The target was the immunity protein Imm1 from Thermoactinomycetaceae.

Target sequence: MKWELCLERIDYVETLPTWERVYEVIKQMDGKKLTNFSLDPLNGEGASLLCGGGDLIDGERRYKVEYFNEEDGSGYYLINPEEPEDKEYELTIQVSDVQPAKYCVKQEDVIKAFEYFYKTGQRNPELQWEEY

Starting nanobody, numbered sequentially along its chain: EVQLVESGGGLVKPGGSLRLSCAASGRDDSKYTLAWFRQAPGKEREFVSAIKGGGTTLYADSVKGRFTISRDNAKNSLYLQMNSLRAEDTAVYYCAAVYRQFFTTRANKYAYWGQGTLVTVSS

This is the structural model for those sequences.
């Protein structure tokens, strides 16, 4: 799969990133200096996968992940089904905003989603997603 | 498919104000991120401001504190209130949309564009 890696806050674009480079970016997300990035199809065709946040919440980093395909208009959020439905966290995705806790996933799941997407261009079917 | 039509451009003196409008039609656009871009003669199209369906906003540093973006989801309309206008704000202003919930300031990520409306700030 041929990707563009886009770091939005610093307006940085890198073509044909390695998986190791993408993994490093995930590890660097801190809800402060690096708050969102995406893998976009290099030729503009297909889906994108976006990650925002990295804020520390109760000692653990939390992220929001969005799958989006403009060609069919489909959009999905990665969900953490273990979170209460009535709880919210504040995440920084260029700006700070309140997010339902079910969309605030752990780094382990961000890595699983991005590795599968990097290889296949698809949502990881072993994770849970909600169409929005 | 979304169609976008801008209006409200014109000639204004430095320090003046204008309000731009963008009418959206087609699919329900409540889930699109809507944005304003501008292009001055001889320059690349640059990000001005964006707003999500839920109302969260983002501004370019050059307009922060002077411009206010807003949307009316019931009317499928986007607005830009421009105050304290300067000569450097002279540009064609474009309305844009993308079916993506995270902000992007990169023009090539936006799927739908209006035709533009000219704003001239001059004495």

Every structure and every effect on binding described here was computed, and none was measured.

The first candidate made two CDR3 replacements, F102R and T105Y, and its interaction with the target was predicted to suffer badly. Binder F102 had nestled against target L50, C51, G52, K64, E66 and I93, while the T105 backbone hydrogen-bonded to target E8. The variant could not be placed reliably, so a poor match between charged arginine and this largely nonpolar site was only an inference. The starting design remained the template, the best design so far and the basis for the next comparison.

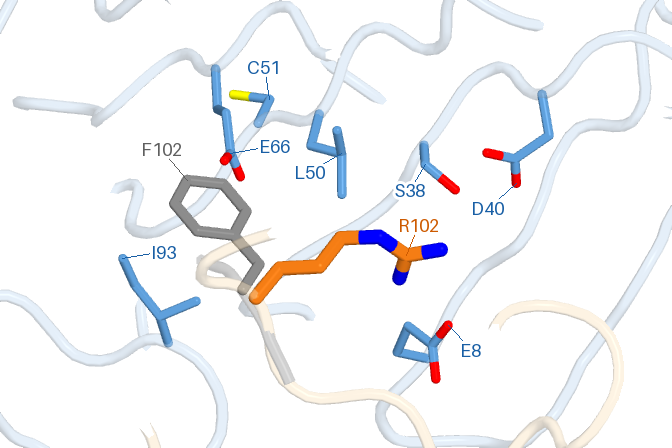
F102R laid onto the earlier pose, with the old side chain in gray, the new one in orange, and target residues including L50, E66 and I93 in blue. These views use one predicted model apiece and draw its polar contacts as dashes; the text counts only contacts that most of the models share.

Applied to the template, K31R and F102V were predicted to be detrimental to binding. In CDR1, arginine preserved the lysine's contacts with target Y132. Valine, however, reached only target N36, and the binder shifted, losing hydrogen bonds to target E66 and D97 while forming others to G73 and I93. The short side chain probably anchored the loop less well.

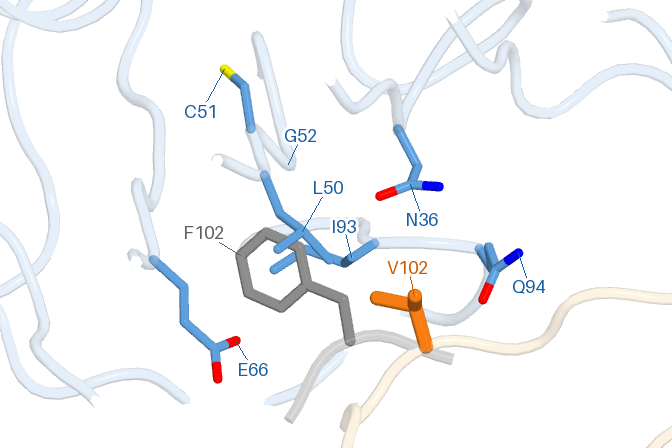
F102V beside target N36, L50, C51 and I93.

L58I and R100K yielded a binder modelled as looser than the template. In CDR2, residue 58 moved its contact from target Q94 to V95, and binder F103 lost its hold on both. Lysine at 100 retained the salt bridge to target D40 and the contact with L50. The disturbance around F103 offered a possible explanation, though neither replacement was tested alone.

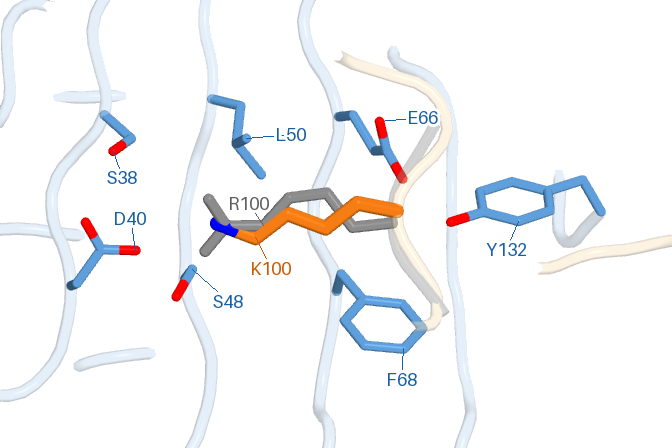
R100K near target D40, L50 and F68.

With Y99R and R106S, the predicted interaction was essentially unaffected. Arginine at 99 gave up the tyrosine's packing against target F68 but hydrogen-bonded to the backbones of target G73 and Y132. Serine at 106 lost the salt bridge to target D11, while binder R100 gained one to target E8. Gains and losses may have cancelled, and the template was kept.

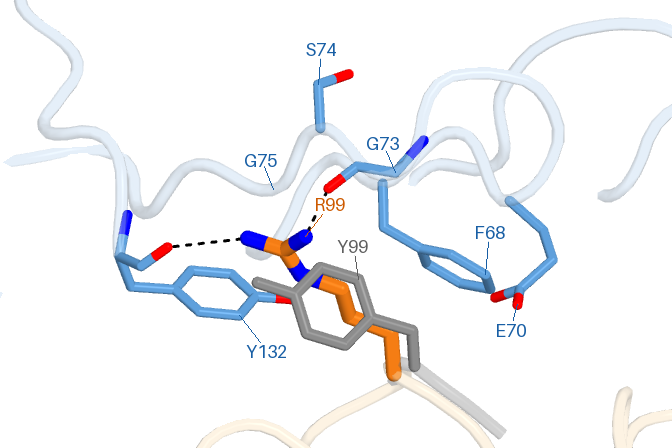
Y99R among target F68, G73 and Y132.

Applied together, D29F and Y99L were predicted to be highly beneficial for binding. Residue 29, in CDR1, made no lasting target contact before or after. Leucine at 99 stayed against target F68 and G73, reached S74 and added a backbone hydrogen bond to Y132, while binder K31 gained a bond to the target G73 backbone. Leucine may have seated the loop better, although an indirect effect of F29 was also possible. This candidate became the template, even though binder R100 lost its salt bridge to target D40.

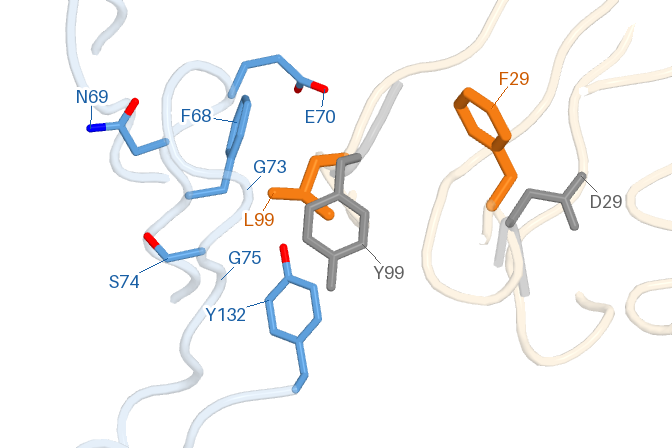
Y99L and D29F, with target F68, G73, S74 and Y132.

F102V and A111K, applied to the new template, yielded a far looser binder in the prediction. Valine touched target N36, L50 and I93 but no longer C51, G52, K64 or E66, and the backbone bond to E66 disappeared. Lysine at 111 rested against target E70 as alanine had, forming no salt bridge. Once again, valine seemed too small for the site.

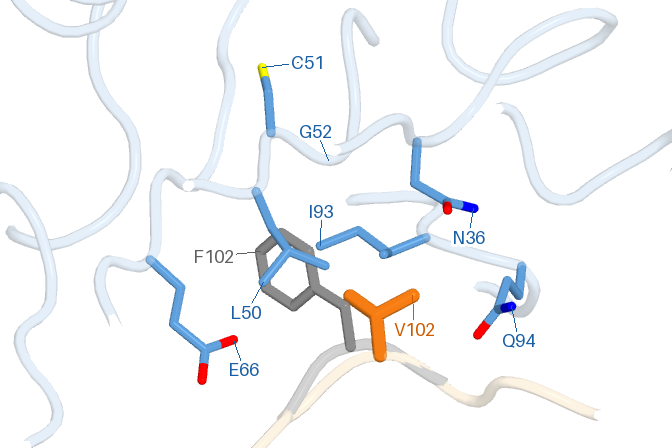
F102V with target N36, L50, E66 and I93.

The modelled interaction between the target and the F102P, Y112F variant suffered greatly. Proline kept contact only with target L50 and I93. Having no amide hydrogen, it cannot donate a backbone hydrogen bond, which fitted the loss of the bond to target E66. Residue 112 merely grazed target E70 in either form, making proline the likelier cause.

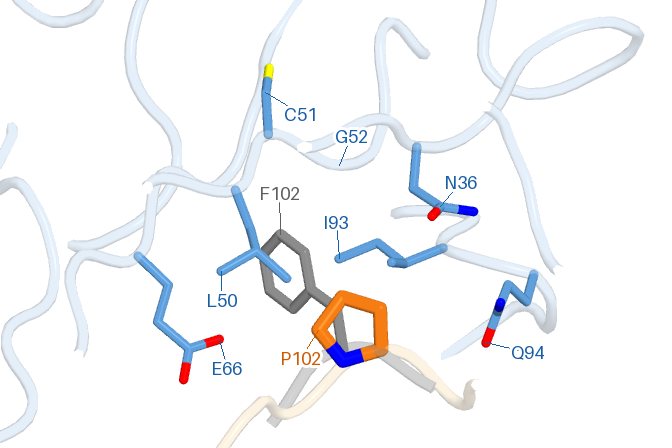
F102P beside target L50, E66 and I93.

Applied to the template, Q101P and F102I were predicted to be strongly detrimental. Binder Q101 had lain against target E66, Y77 and Y132, whereas proline touched L50, E66 and F68. Isoleucine at 102 met target N36, L50, I93 and Q94. Both positions lost their backbone hydrogen bonds to target E66, suggesting that nonpolar contact could not make up for unfastening the loop from that strand.

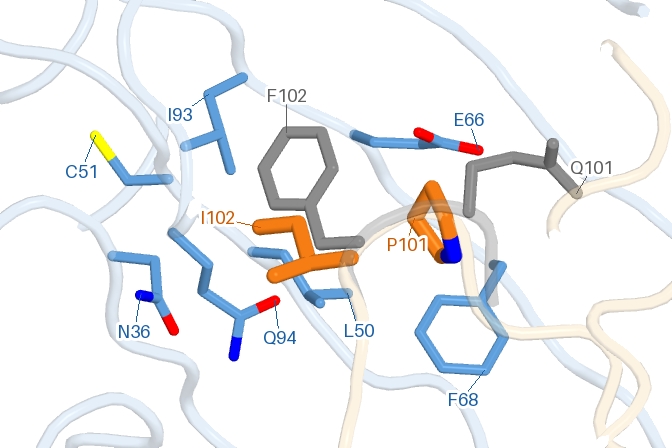
Q101P and F102I near target L50, E66, F68 and I93.

F102I and T104S yielded a binder expected to be tighter. With Q101 in place, isoleucine kept the backbone bond to target E66 and lay against N36, L50, C51 and I93. Serine preserved the threonine's hydrogen bond to target E8, and binder F103 regained a backbone bond to target Q94. Both replacements entered the template, with the credit unresolved. Isoleucine was evidently acceptable here, which pointed to proline as the main problem in the preceding candidate.

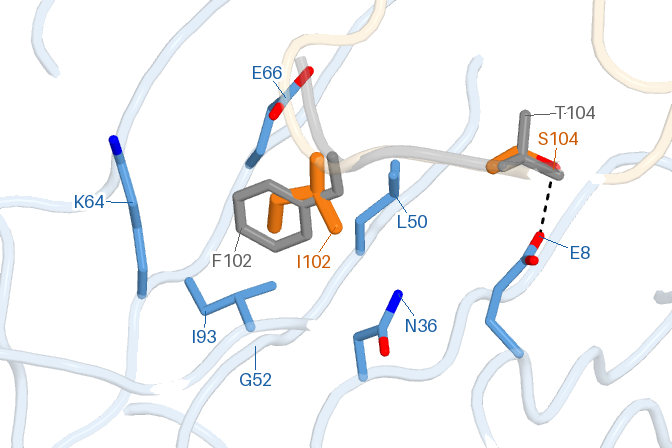
F102I and T104S with target E8, N36, L50 and E66.

With the CDR2 replacements K52E and L58T, the computed interaction suffered. Binder K52 had only brushed target D97, and L58 had leaned on target Q94; neither new residue held a steady contact. Threonine offered less nonpolar reach, and glutamate may have been repelled by the acidic D97. Binder L99 also lost its backbone bond to target Y132.

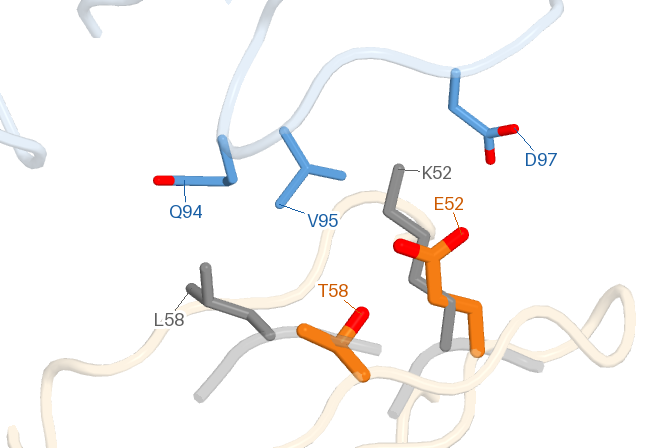
L58T and K52E with target Q94, V95 and D97.

Applied to the template, R100K and Y112L were predicted to be very detrimental to binding. Lysine stayed against target F68 but lost L50, and leucine gave up a marginal contact with target E70. Nearby, binder L99 lost its contact with target S74 and its bond to Y132, and binder I102 left target I93. Arginine's broad, flat end may have helped organize the loop, since both candidates containing R100K fell behind.

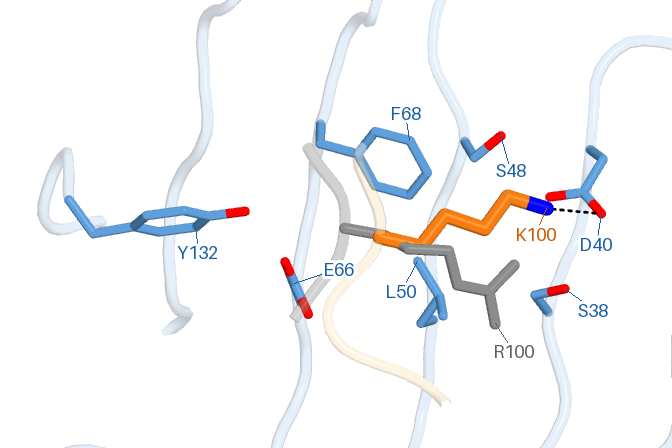
R100K beside target L50, F68 and Y132.

L99I and Y112R yielded a binder predicted to be looser. Isoleucine kept both backbone bonds at position 99 but traded packing against target S74 for E70, and binder K31 lost its bond to target Y132. Arginine at 112 gained a salt bridge to target E70. The contacts did not clearly explain the decline, but they showed that an added charge pair need not improve a design.

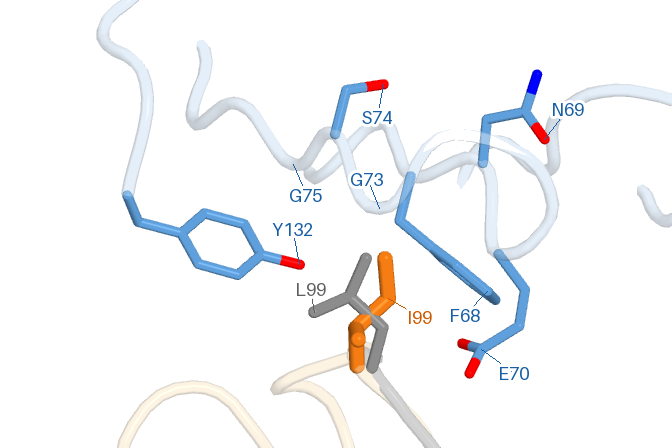
L99I among target F68, E70, G73 and S74.

The interaction between the target and the K52N, I102F variant was predicted to benefit. The restored phenylalanine left target N36 but reached K64 and E66, while keeping L50, C51, I93 and the backbone bond to E66. Asparagine at 52 had no stable target partner. The ring plausibly filled the site more completely, although a contribution from N52 could not be excluded. Both replacements were carried into the template.

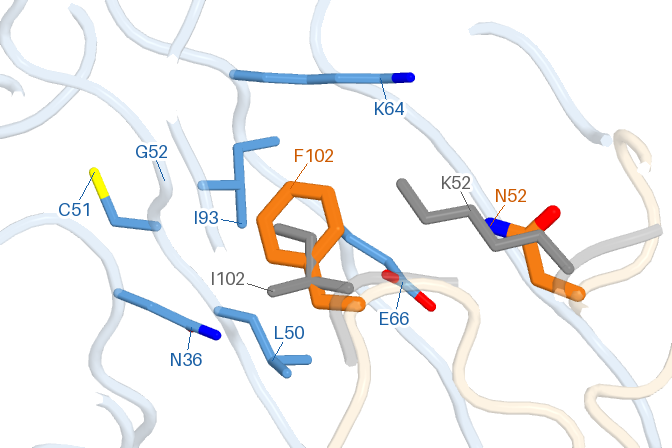
I102F and K52N, with target L50, K64, E66 and I93.

Applied to this template, L58T and Q101V were predicted to be severely detrimental. Threonine lost only faint contacts with target Q94 and V95. Valine retained the backbone bond to target E66 and the packing against E66 and Y132, but fell short of Y77. This suggested that position 101 needed glutamine's length as well as its backbone.

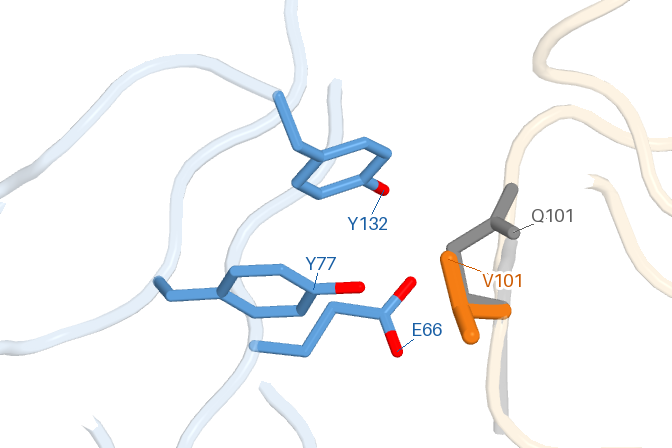
Q101V with target E66, Y77 and Y132.

K31H and F102Y yielded a binder modelled as much looser. Histidine exchanged the lysine's hydrogen bond to target G73 for packing against Y132. Tyrosine kept most of the ring's contacts and hydrogen-bonded to the target K64 backbone, but lost both its packing and its backbone bond with E66. Accommodating the hydroxyl may have displaced the loop, though H31 could have shared the blame.

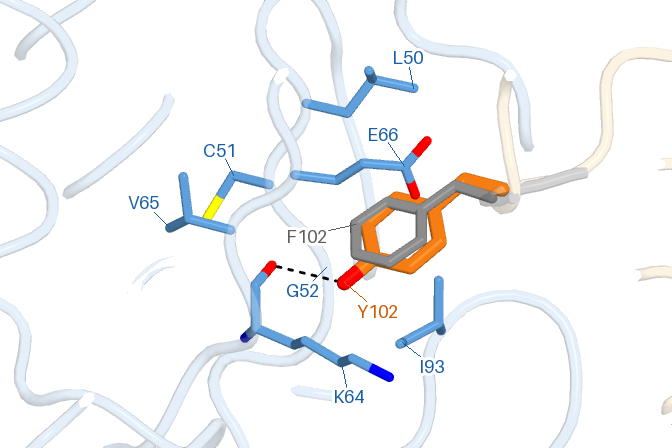
F102Y among target L50, K64, E66 and I93.

With Q101A and K109Y, the predicted interaction suffered heavily. Alanine removed most of the side chain that had reached target Y77 and Y132, while tyrosine removed the positive charge that had paired with target E4 and D40. Either loss could have mattered, but no dependable structure of the complex emerged to show the new contacts.

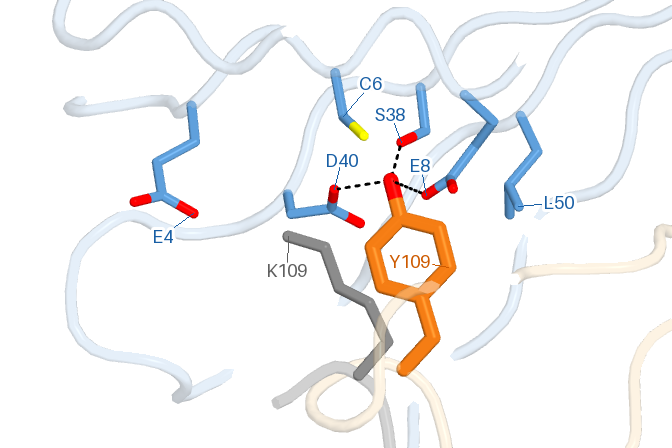
K109Y with target E4, C6 and D40.

Applied to the template, L99K and T105A were predicted to be about neutral for binding. Lysine reproduced the leucine's contacts, presumably through its hydrocarbon stem, and bonded to the target G73 backbone as binder K31 let go of it. Alanine lost the threonine's side-chain bond to target E8 but kept the backbone bond. Both positions appeared to allow some variation, and the template stayed as it was.

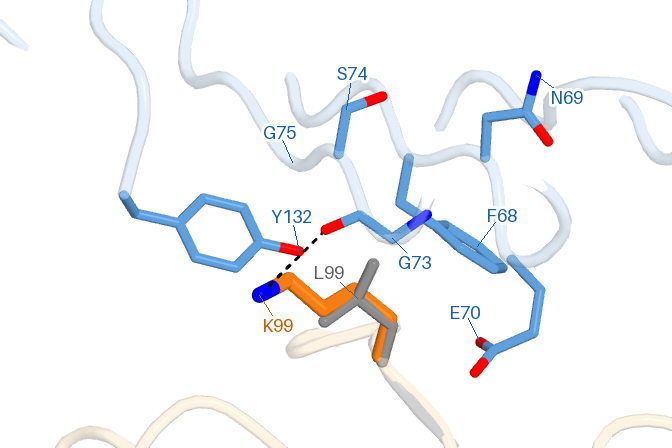
L99K beside target F68, G73, S74 and Y132.

Q101S and F103R yielded a binder expected to be far looser. It adopted a different pose, in which serine had lost the glutamine's hold on target E66, Y77 and Y132. Binder F103 had made only glancing contacts, whereas arginine lay against target C6 and hydrogen-bonded to N36, S38 and the L7 backbone. These new bonds apparently could not repay the loss of the original arrangement.

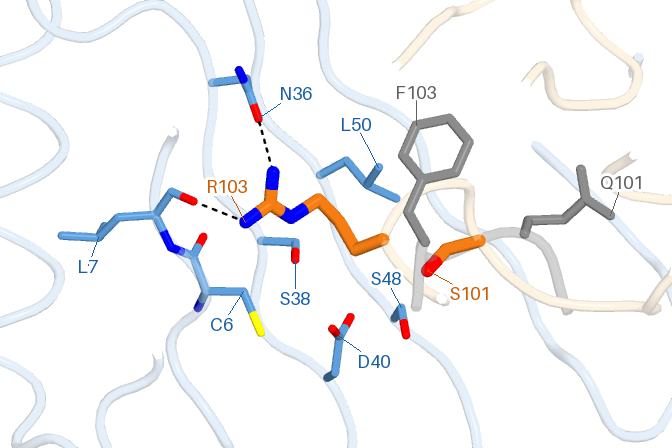
F103R and Q101S, with the old binder laid onto the new pose near target C6, L7, N36 and S38.

The best design overall was the template established by K52N and I102F. It differed from the start by D29F, K52N, Y99L and T104S, had a confidently modelled interface, and was predicted to bind far better.

Final sequence: EVQLVESGGGLVKPGGSLRLSCAASGRDFSKYTLAWFRQAPGKEREFVSAINGGGTTLYADSVKGRFTISRDNAKNSLYLQMNSLRAEDTAVYYCAAVLRQFFSTRANKYAYWGQGTLVTVSS

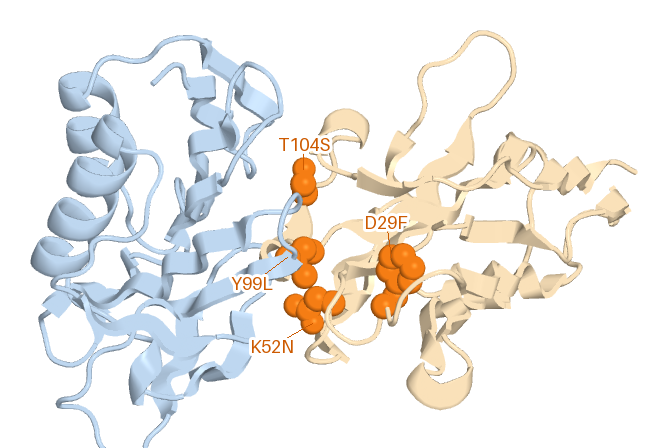
The whole final complex, with the target in pale blue, the binder in pale orange and the side chains that differ from the start as orange spheres.

Against Imm1, the predictions favored an interface carried by CDR3, with the backbones of binder residues 101 and 102 hydrogen-bonded to target E66. Position 101 did best as glutamine, reaching target Y77 and Y132. Position 102 called for a large nonpolar side chain against target L50, C51 and I93, either phenylalanine or, as a workable alternative, isoleucine. Leucine suited position 99 beside target F68, G73 and S74, and lysine was tolerated there.

Around this core, the favored designs met the target's acidic residues with positive or hydroxyl-bearing side chains. Binder R100 paired with target E8, binder R106 with target D11, and binder K109 with target E4 and D40, while binder S104 and T56 hydrogen-bonded to target E8 and D97, respectively. Of these charges, R106 seemed replaceable, at least alongside Y99R.

Because replacements came in pairs, individual preferences remained inferences. Within that limit, the predictions argued against proline at 101 or 102, short side chains at 101, and valine, arginine or tyrosine at 102. They also favored keeping leucine at 58 and arginine rather than lysine at 100.